Editing a minibinder against a ChsH2 zinc ribbon protein

The binder covers a patch of strands rich in aromatic and other hydrophobic side chains, edged by loops that carry charged ones. This surface belongs to the target, a ChsH2 rubredoxin-like zinc ribbon domain-containing protein from Metallosphaera. All structures and binding effects here are computed, and none is measured.

Target sequence: MESFREGKVPYLHCLNCKRNFFYPRDRCPNCHSSSLEVRVSSGKGKVFSVTEFQGKVYAIIEMEEGFRLYANVLDKVEIGEEVIAVKGDGRPNFKRVSKP

Starting binder, 94 residues: GSDAKVERLNRRFKTLLQEAKQLLQKFKNISKDKEEYENKKDFLEAININFEKLFKKAKKAKGNKKERKKYIRKMEAELEFIAELIEDLKEELQ

Predicted starting complex, target first:
């Protein structure tokens, strides 16, 4: 989707149970309602799990909106670190949020 | 018991691994982006290697409840990784 090349992370919000989900669905996986709304995440998240393989960092990111996705992270990160979505290709990439 | 949980997690992982491999092969056949395919393939390989190491460690930690629980939680994290990859692949194949 072109949104990922712009650094955007679209998601689904269930209007019935108020839960948020990343992957496209016709019905909420929690309450089965069809009342779903597409929204765009702030792009902020925290590293939930992380691994490295052949020089690349892979992580499950828990987004501020409460949904998860896997992505590459452009920096070395640890569990619990804050990250922000950046331009990706085919899916979001993330980088560590610099602290002041 | 924790022995039964370790074996249940392993069986669940093997099932998900087979599904992920099948979906990944389908994705390879339709993908126009070789780098995206290789990224997903590498991610699956990392998950598999890590899970196998954790499974062996969990089995060796029999009799040490704290250590075994630590490995079980890490095995559960790898199950979350492979589940996320499976969902991503299903979306790509739609």
């Amino acid at each position: 989707m072109e949104s990922f090349r712009e650094g955007k992370v679209p998601y689904l919000h269930c209007l019935n149970c108020k839960r948020n989900f990343f992957y496209p669905r016709d019905r909420c996986p929690n309450c089965h309602s069809s009342s779903l709304e597409v929204r765009v995440s702030s792009g902020k998240g925290k590293v939930f799990s992380v691994t490295e393989f052949q020089g690349k960092v892979y992580a499950i990111i828990e987004m501020e909106e409460g949904f998860r996705l896997y992505a590459n992270v452009l920096d070395k990160v640890e569990i619990g670190e804050e990250v922000i979505a950046v331009k990706g290709d085919g899916r979001p990439n993330f980088k560590r949020v610099s602290k002041p | 018991g924790s022995d039964a949980k370790v074996e249940r997690l392993n069986r669940r992982f093997k099932t998900l691994l087979q599904e992920a491999k099948q979906l990944l092969q389908k994705f390879k056949n339709i993908s126009k982006d070789k780098e995206e395919y290789e990224n997903k393939k590498d991610f699956l390989e990392a998950i598999n290697i890590n899970f196998e190491k954790l499974f062996k460690k969990a089995k060796k930690a029999k009799g040490n409840k704290k250590e075994r629980k630590k490995y079980i939680r890490k095995m559960e994290a790898e199950l979350e990784f492979i589940a996320e990859l499976i969902e991503d692949l299903k979306e790509e194949l739609q």

The binder presents its second and third helices. From helix 2, D42, E45 and I49 rest on target F53, and F43 lies against target Y58 and Y70. From helix 3, F81 packs on target I60 and E84 on target Y23, while E80 and E87 form salt bridges with target R68 and R25. Each variant edits the best design so far and is compared with it. Edited residues are always the binder's, and the partners they touch are the target's.

The first variant makes F81L and E84T, replacing the ring on target I60 and the glutamate on target Y23. What the pair is predicted to do to binding is weaken it. No reliable pose emerges, so there are no new contacts to read. Both side chains are smaller and may fall short of their partners.

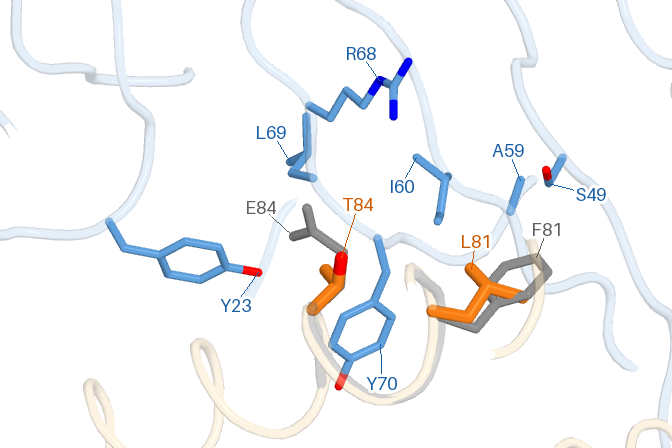
F81L and E84T on the earlier pose near target I60 and Y23, with old side chains gray, new ones orange and target residues blue. In every panel, a dashed line is a polar contact in that particular model; some don't hold up in repeat predictions, and the text doesn't count them.

Next come N39D, F43E and E92K. N39 grazes target K56, F43 packs on Y58 and Y70, and E92 has no steady partner. In this variant, the predicted interaction is preserved, and the starting design stays. D39 brushes target R91, while E43 keeps Y70 and gains a salt bridge to R91. That bridge may offset the loss of Y58 packing and of binder E80's bridge to R68.

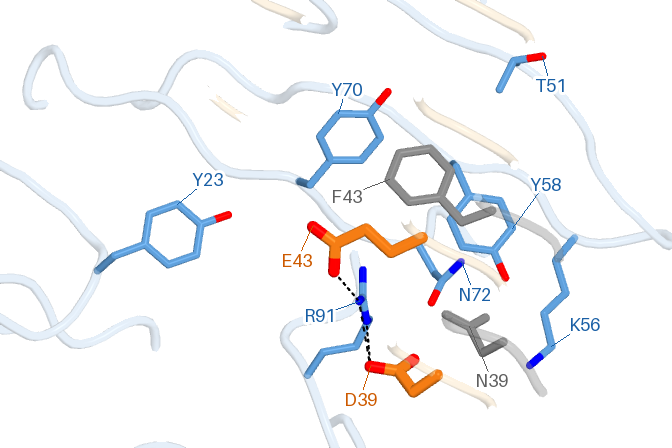
F43E and N39D with target K56, Y58, Y70 and R91.

F81Y adds a hydroxyl to the ring on target I60, and E91D shortens a side chain that skims P24. Applied to this binder, they are predicted to be detrimental. The model finds no convincing placement. A polar group may be costly on this hydrophobic spot, though E91D could contribute.

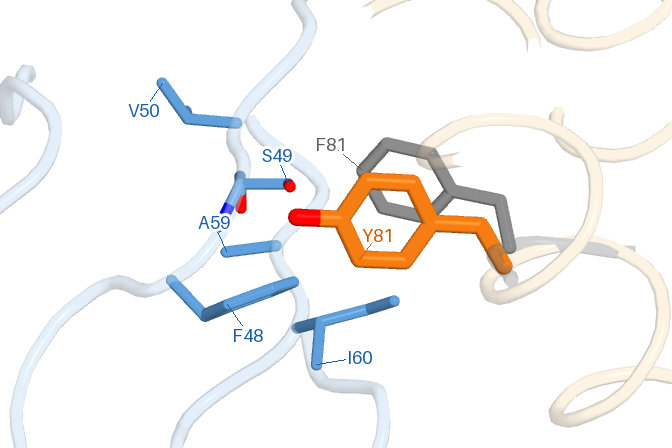
F81Y on the earlier pose, near target F48, V50 and I60.

Another variant combines E36W, K40M and F81W. E36 barely reaches target R91, K40 has no steady contact, and F81 sits on I60. Versus the best design so far, it is probably a much weaker binder. Its pose is uncertain. Tryptophan may be too bulky at 81, but the other edits are not cleared.

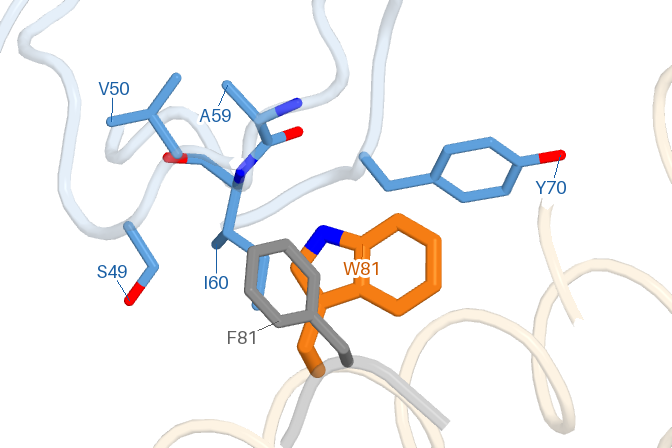
F81W on the earlier pose, near target V50, I60 and Y70.

K40L and K74M replace lysines without steady partners, and F81M replaces the ring on target I60. As a result, predicted affinity is gained, and all three are carried forward. L40 stays out of contact, M74 lightly touches target F48, S49 and I79, and M81 packs on I60, R68, L69 and Y70. Flexible, unbranched methionine plausibly follows this surface better than a ring or leucine, although it is not tested alone.

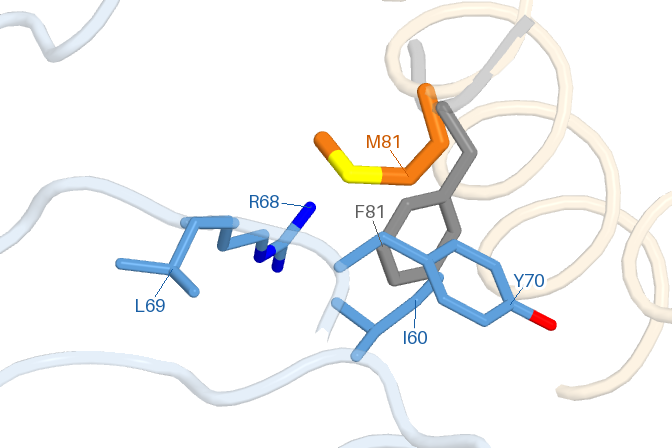
F81M with target I60, R68, L69 and Y70, the old binder laid onto the new pose.

F43I, I47L and E84Q follow. F43 now packs on target Y58 and A71, I47 on Y70, and E84 on Y23. The computed call is much worse. The binder shifts: I43 packs on Y58 and Y70, L47 loses its contact, and Q84 only grazes R68. Binder D42 also leaves Y58, and M81 leaves R68. These conservative-looking edits alter branching and charge, which may be enough to unseat the helices.

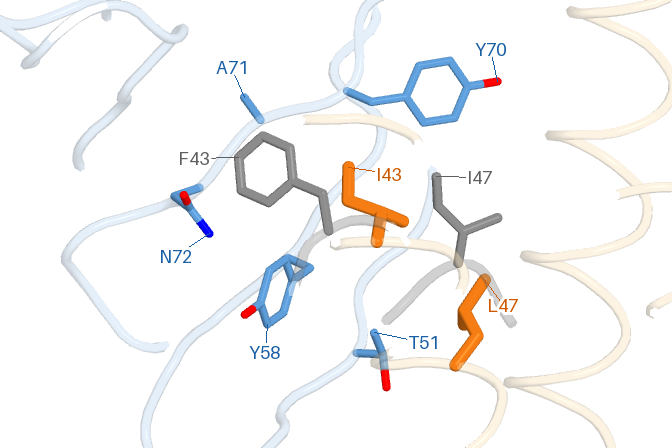
F43I and I47L with target Y58, Y70 and A71.

A46M enlarges an alanine lying on target Y58, and N50S shortens an asparagine that packs on and hydrogen bonds to T51. What they are expected to do to binding is weaken it greatly. No dependable pose results. Methionine may crowd a close approach, serine may miss T51, or both.

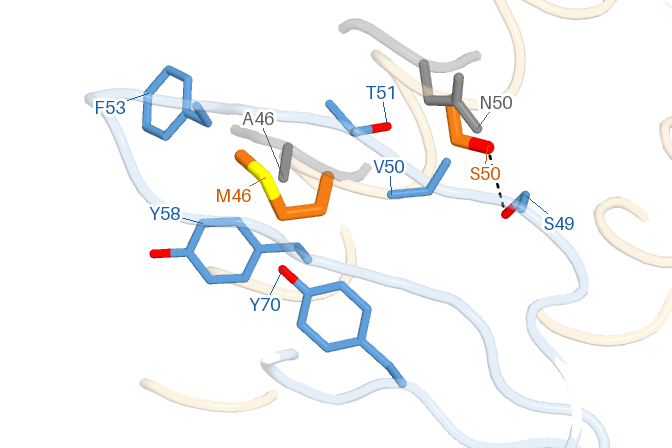
A46M and N50S with target T51, F53 and Y58.

E45G removes a side chain resting on target F53, and I47M changes one on Y70. In this variant, the modelled interaction is strengthened, and both edits are kept. G45 hardly touches F53, and M47 still packs on Y70. Binder A46 gains packing on F53, while D42 loses it on Y58. Removing the glutamate may let the helix settle closer to F53, or methionine may simply fit Y70 better.

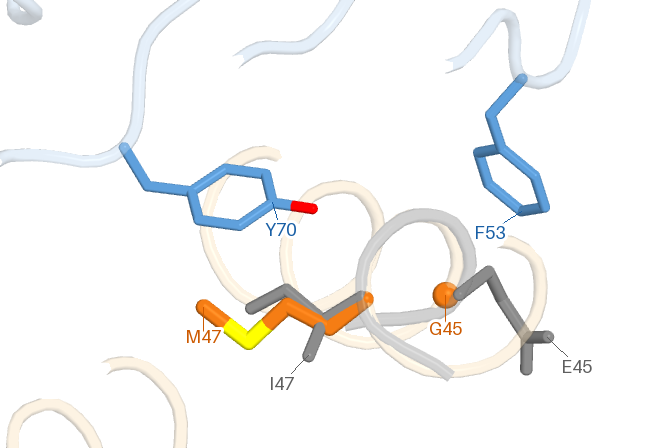
I47M and E45G with target Y70 and F53.

E35N neutralizes an acid close to the like-charged target D89. With it comes E84F, where the glutamate packs on Y23 and forms a salt bridge with R25. Applied to this binder, the pair is predicted to be highly detrimental. The binder cannot be placed with confidence. Easing a repulsion should be harmless, so suspicion falls on the lost charge at 84.

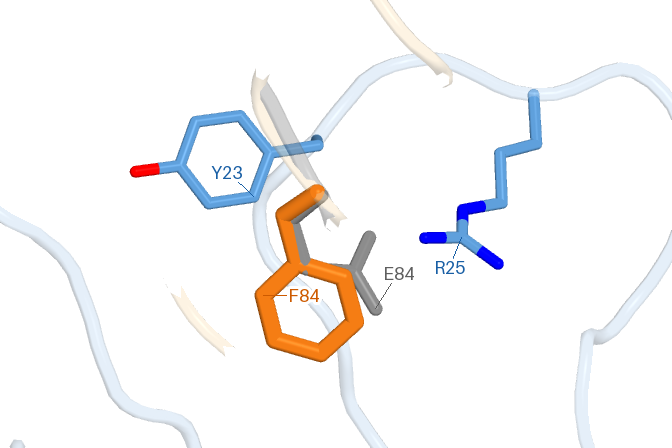
E84F on the earlier pose, beside target Y23 and R25.

D42A trims a residue that brushes target F53, Q54 and Y58, while A46W enlarges one packed on F53 and Y58. Versus the best design so far, this is probably the weaker binder. The pose is different, with A42 out of contact and W46 on target Y23, I60, R68, L69 and Y70. The large ring probably cannot fit where alanine sat, and an extensive new contact need not mean a better interface.

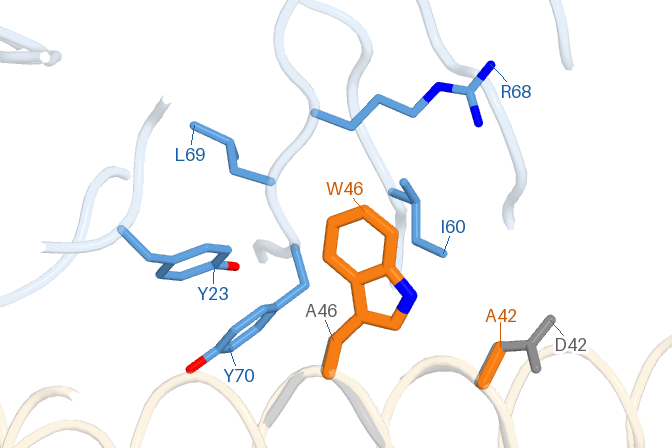
A46W and D42A with target Y23, I60 and Y70, the old binder laid onto the new pose.

I49V shortens a side chain on target F53, and D88L replaces an acid that skims P24. As a result, much predicted affinity is lost. V49 still meets F53 and L88 packs on Y23, but the pose shifts, taking binder A46 off F53 and F43 off R91. A smaller support at 49 or a new hydrophobic pull at 88 could be responsible.

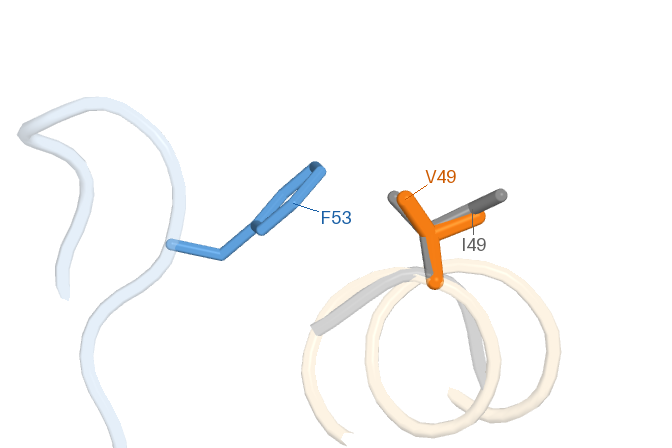
I49V with target F53, the old binder laid onto the new pose.

N39R and F43M change two residues that pack on target R91, with F43 also covering Y58, Y70 and A71. The computed call is no real difference, and neither is kept. R39 hydrogen bonds to the backbone of D89 but sits near the like charge of R91, and M43 retains only the tyrosines. Gains elsewhere, including a salt bridge from binder E36 to target R91, may balance these costs.

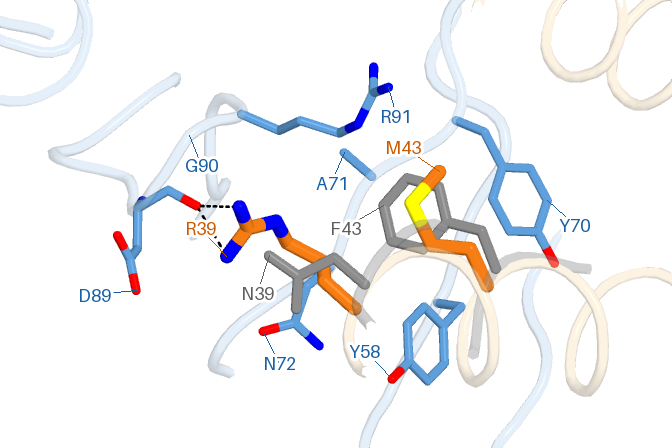
F43M and N39R with target Y58, Y70, D89 and R91.

E35K reverses the charge beside target D89, and D42E lengthens the acid that brushes F53, Q54 and Y58. What they are predicted to do to binding is leave it about as is, so both are dropped. K35 forms a salt bridge with D89, and E42 forms one with K56 and hydrogen bonds to Y58. These attractive contacts do not explain the flat result, though charge pairs exposed to water often contribute little.

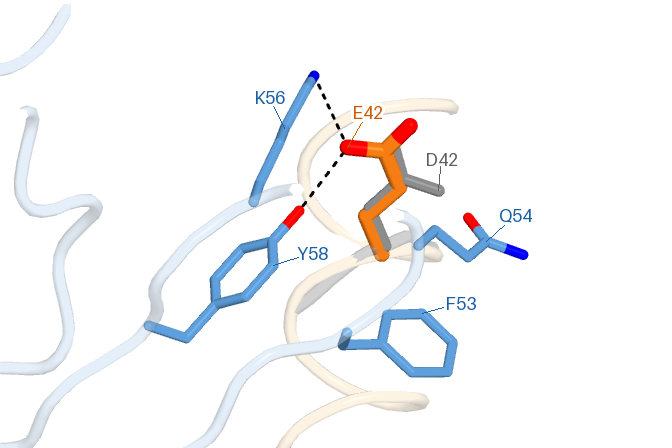
D42E with target F53, Q54, K56 and Y58.

K53V, E80K and D88K alter a lysine grazing target T51, the salt bridge to R68, and the acid near P24. In this variant, the predicted interaction is weakened. The binder docks differently: V53 lands on P24, K80 has no steady partner, and K88 lies on target F53, Q54 and K56. Swapping acids for lysines near the target's arginines plausibly disfavors the original orientation.

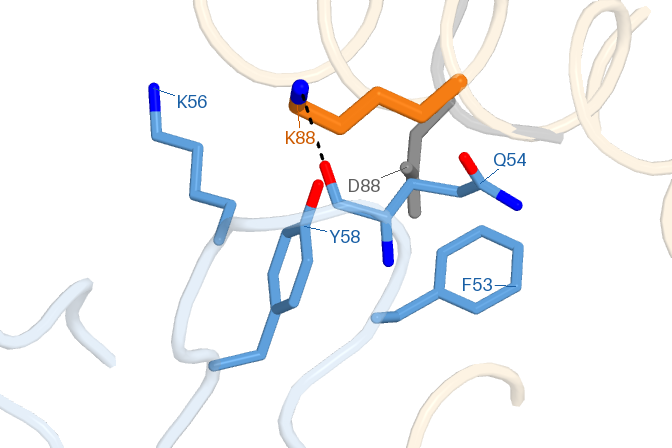
D88K with target F53, Q54 and K56, the old binder laid onto the new pose.

E36K, A77Y and E84K come together. E36 barely contacts target M1, A77 packs on F48, and E84 engages Y23 and R25. Applied to this binder, they are predicted to be strongly detrimental. No trustworthy pose is found. Tyrosine may collide with F48, and lysine at 84 would face a positive R25.

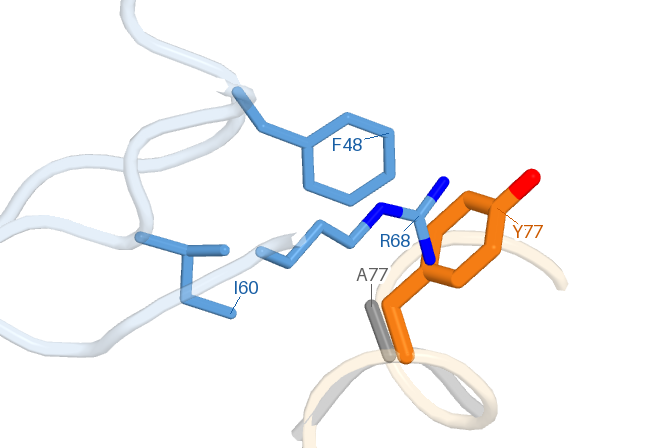
A77Y on the earlier pose, near target F48, I60 and R68.

N39Y puts a ring where asparagine packs on target R91, and E84I replaces the glutamate on Y23 and R25. Versus the best design so far, this is probably a far weaker binder. Y39 and I84 keep the packing on R91 and Y23, but the R25 bridge disappears, binder F43 leaves R91, and M81 leaves R68. Like the earlier edits at 84, this suggests that the glutamate matters, though none isolates it.

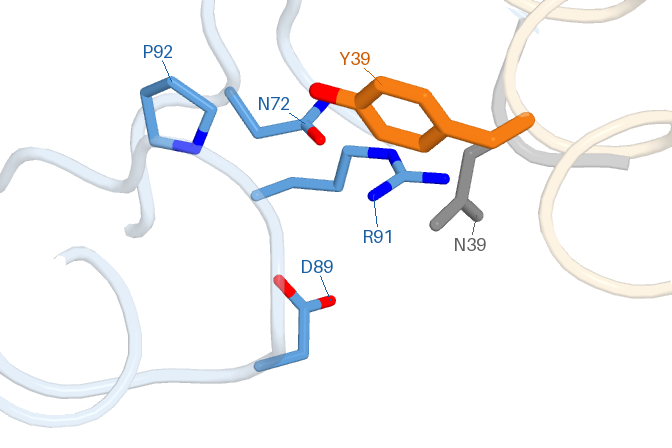
N39Y with target N72, D89, R91 and P92.

I49F enlarges the side chain on target F53, and L85M changes one with no steady partner. As a result, predicted affinity rises greatly, and both are kept. F49 packs on F53, while M85 stays out of contact. Binder E35 gains a salt bridge to target R5 and a hydrogen bond to the G90 backbone, and D42 packs on R91, although E78 loses its bond to S49. Ring-to-ring packing may seat helix 2 better, but an indirect effect of M85 remains possible.

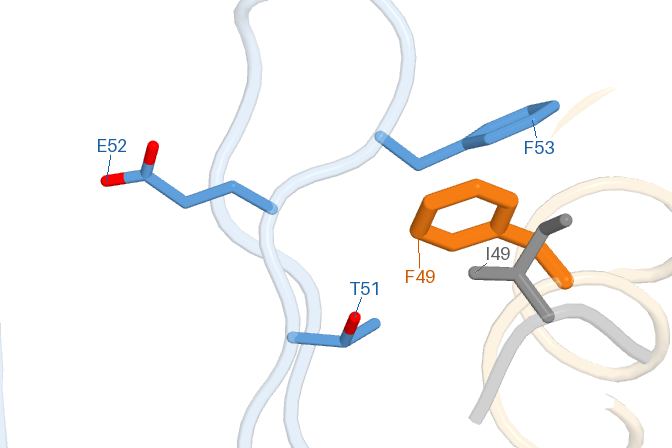
I49F with target T51, E52 and F53.

This variant is the best overall. It carries K40L, E45G, I47M, I49F, K74M, F81M and L85M, has a confidently modelled interface, and is predicted to bind far better than the start.

Final binder: GSDAKVERLNRRFKTLLQEAKQLLQKFKNISKDKEEYENLKDFLGAMNFNFEKLFKKAKKAKGNKKERKKYIRMMEAELEMIAEMIEDLKEELQ

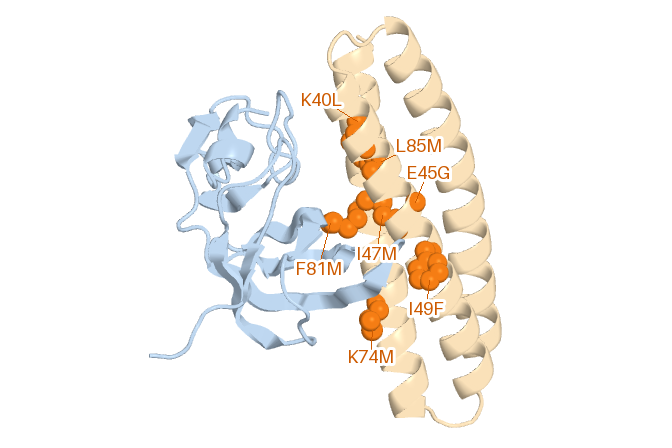
The final complex, with the target pale blue, the binder pale orange and side chains that differ from the start as orange spheres.

The predictions favor a hydrophobic center with closely fitted side chains: phenylalanine at binder position 49 against target F53, and methionines at 47 on Y70, at 74 by S49 and I79, and at 81 across I60, R68, L69 and Y70. They favor keeping alanine at 46 and 77, close against the target's aromatic rings, and asparagine at 50 on T51. Binder F43 spans target Y58, Y70 and R91, though variants with methionine or glutamate there hold level.

Around that center, the predictions favor acids facing the target's arginines, especially E84 beside Y23 and R25, with E80 at R68. They disfavor replacing E84, adding bulk at 46 or 77, putting leucine or larger rings at 81, and turning the acids of helix 3 into lysines, while extra salt bridges at the rim bring no evident gain. Because the edits come in groups, each preference remains an inference.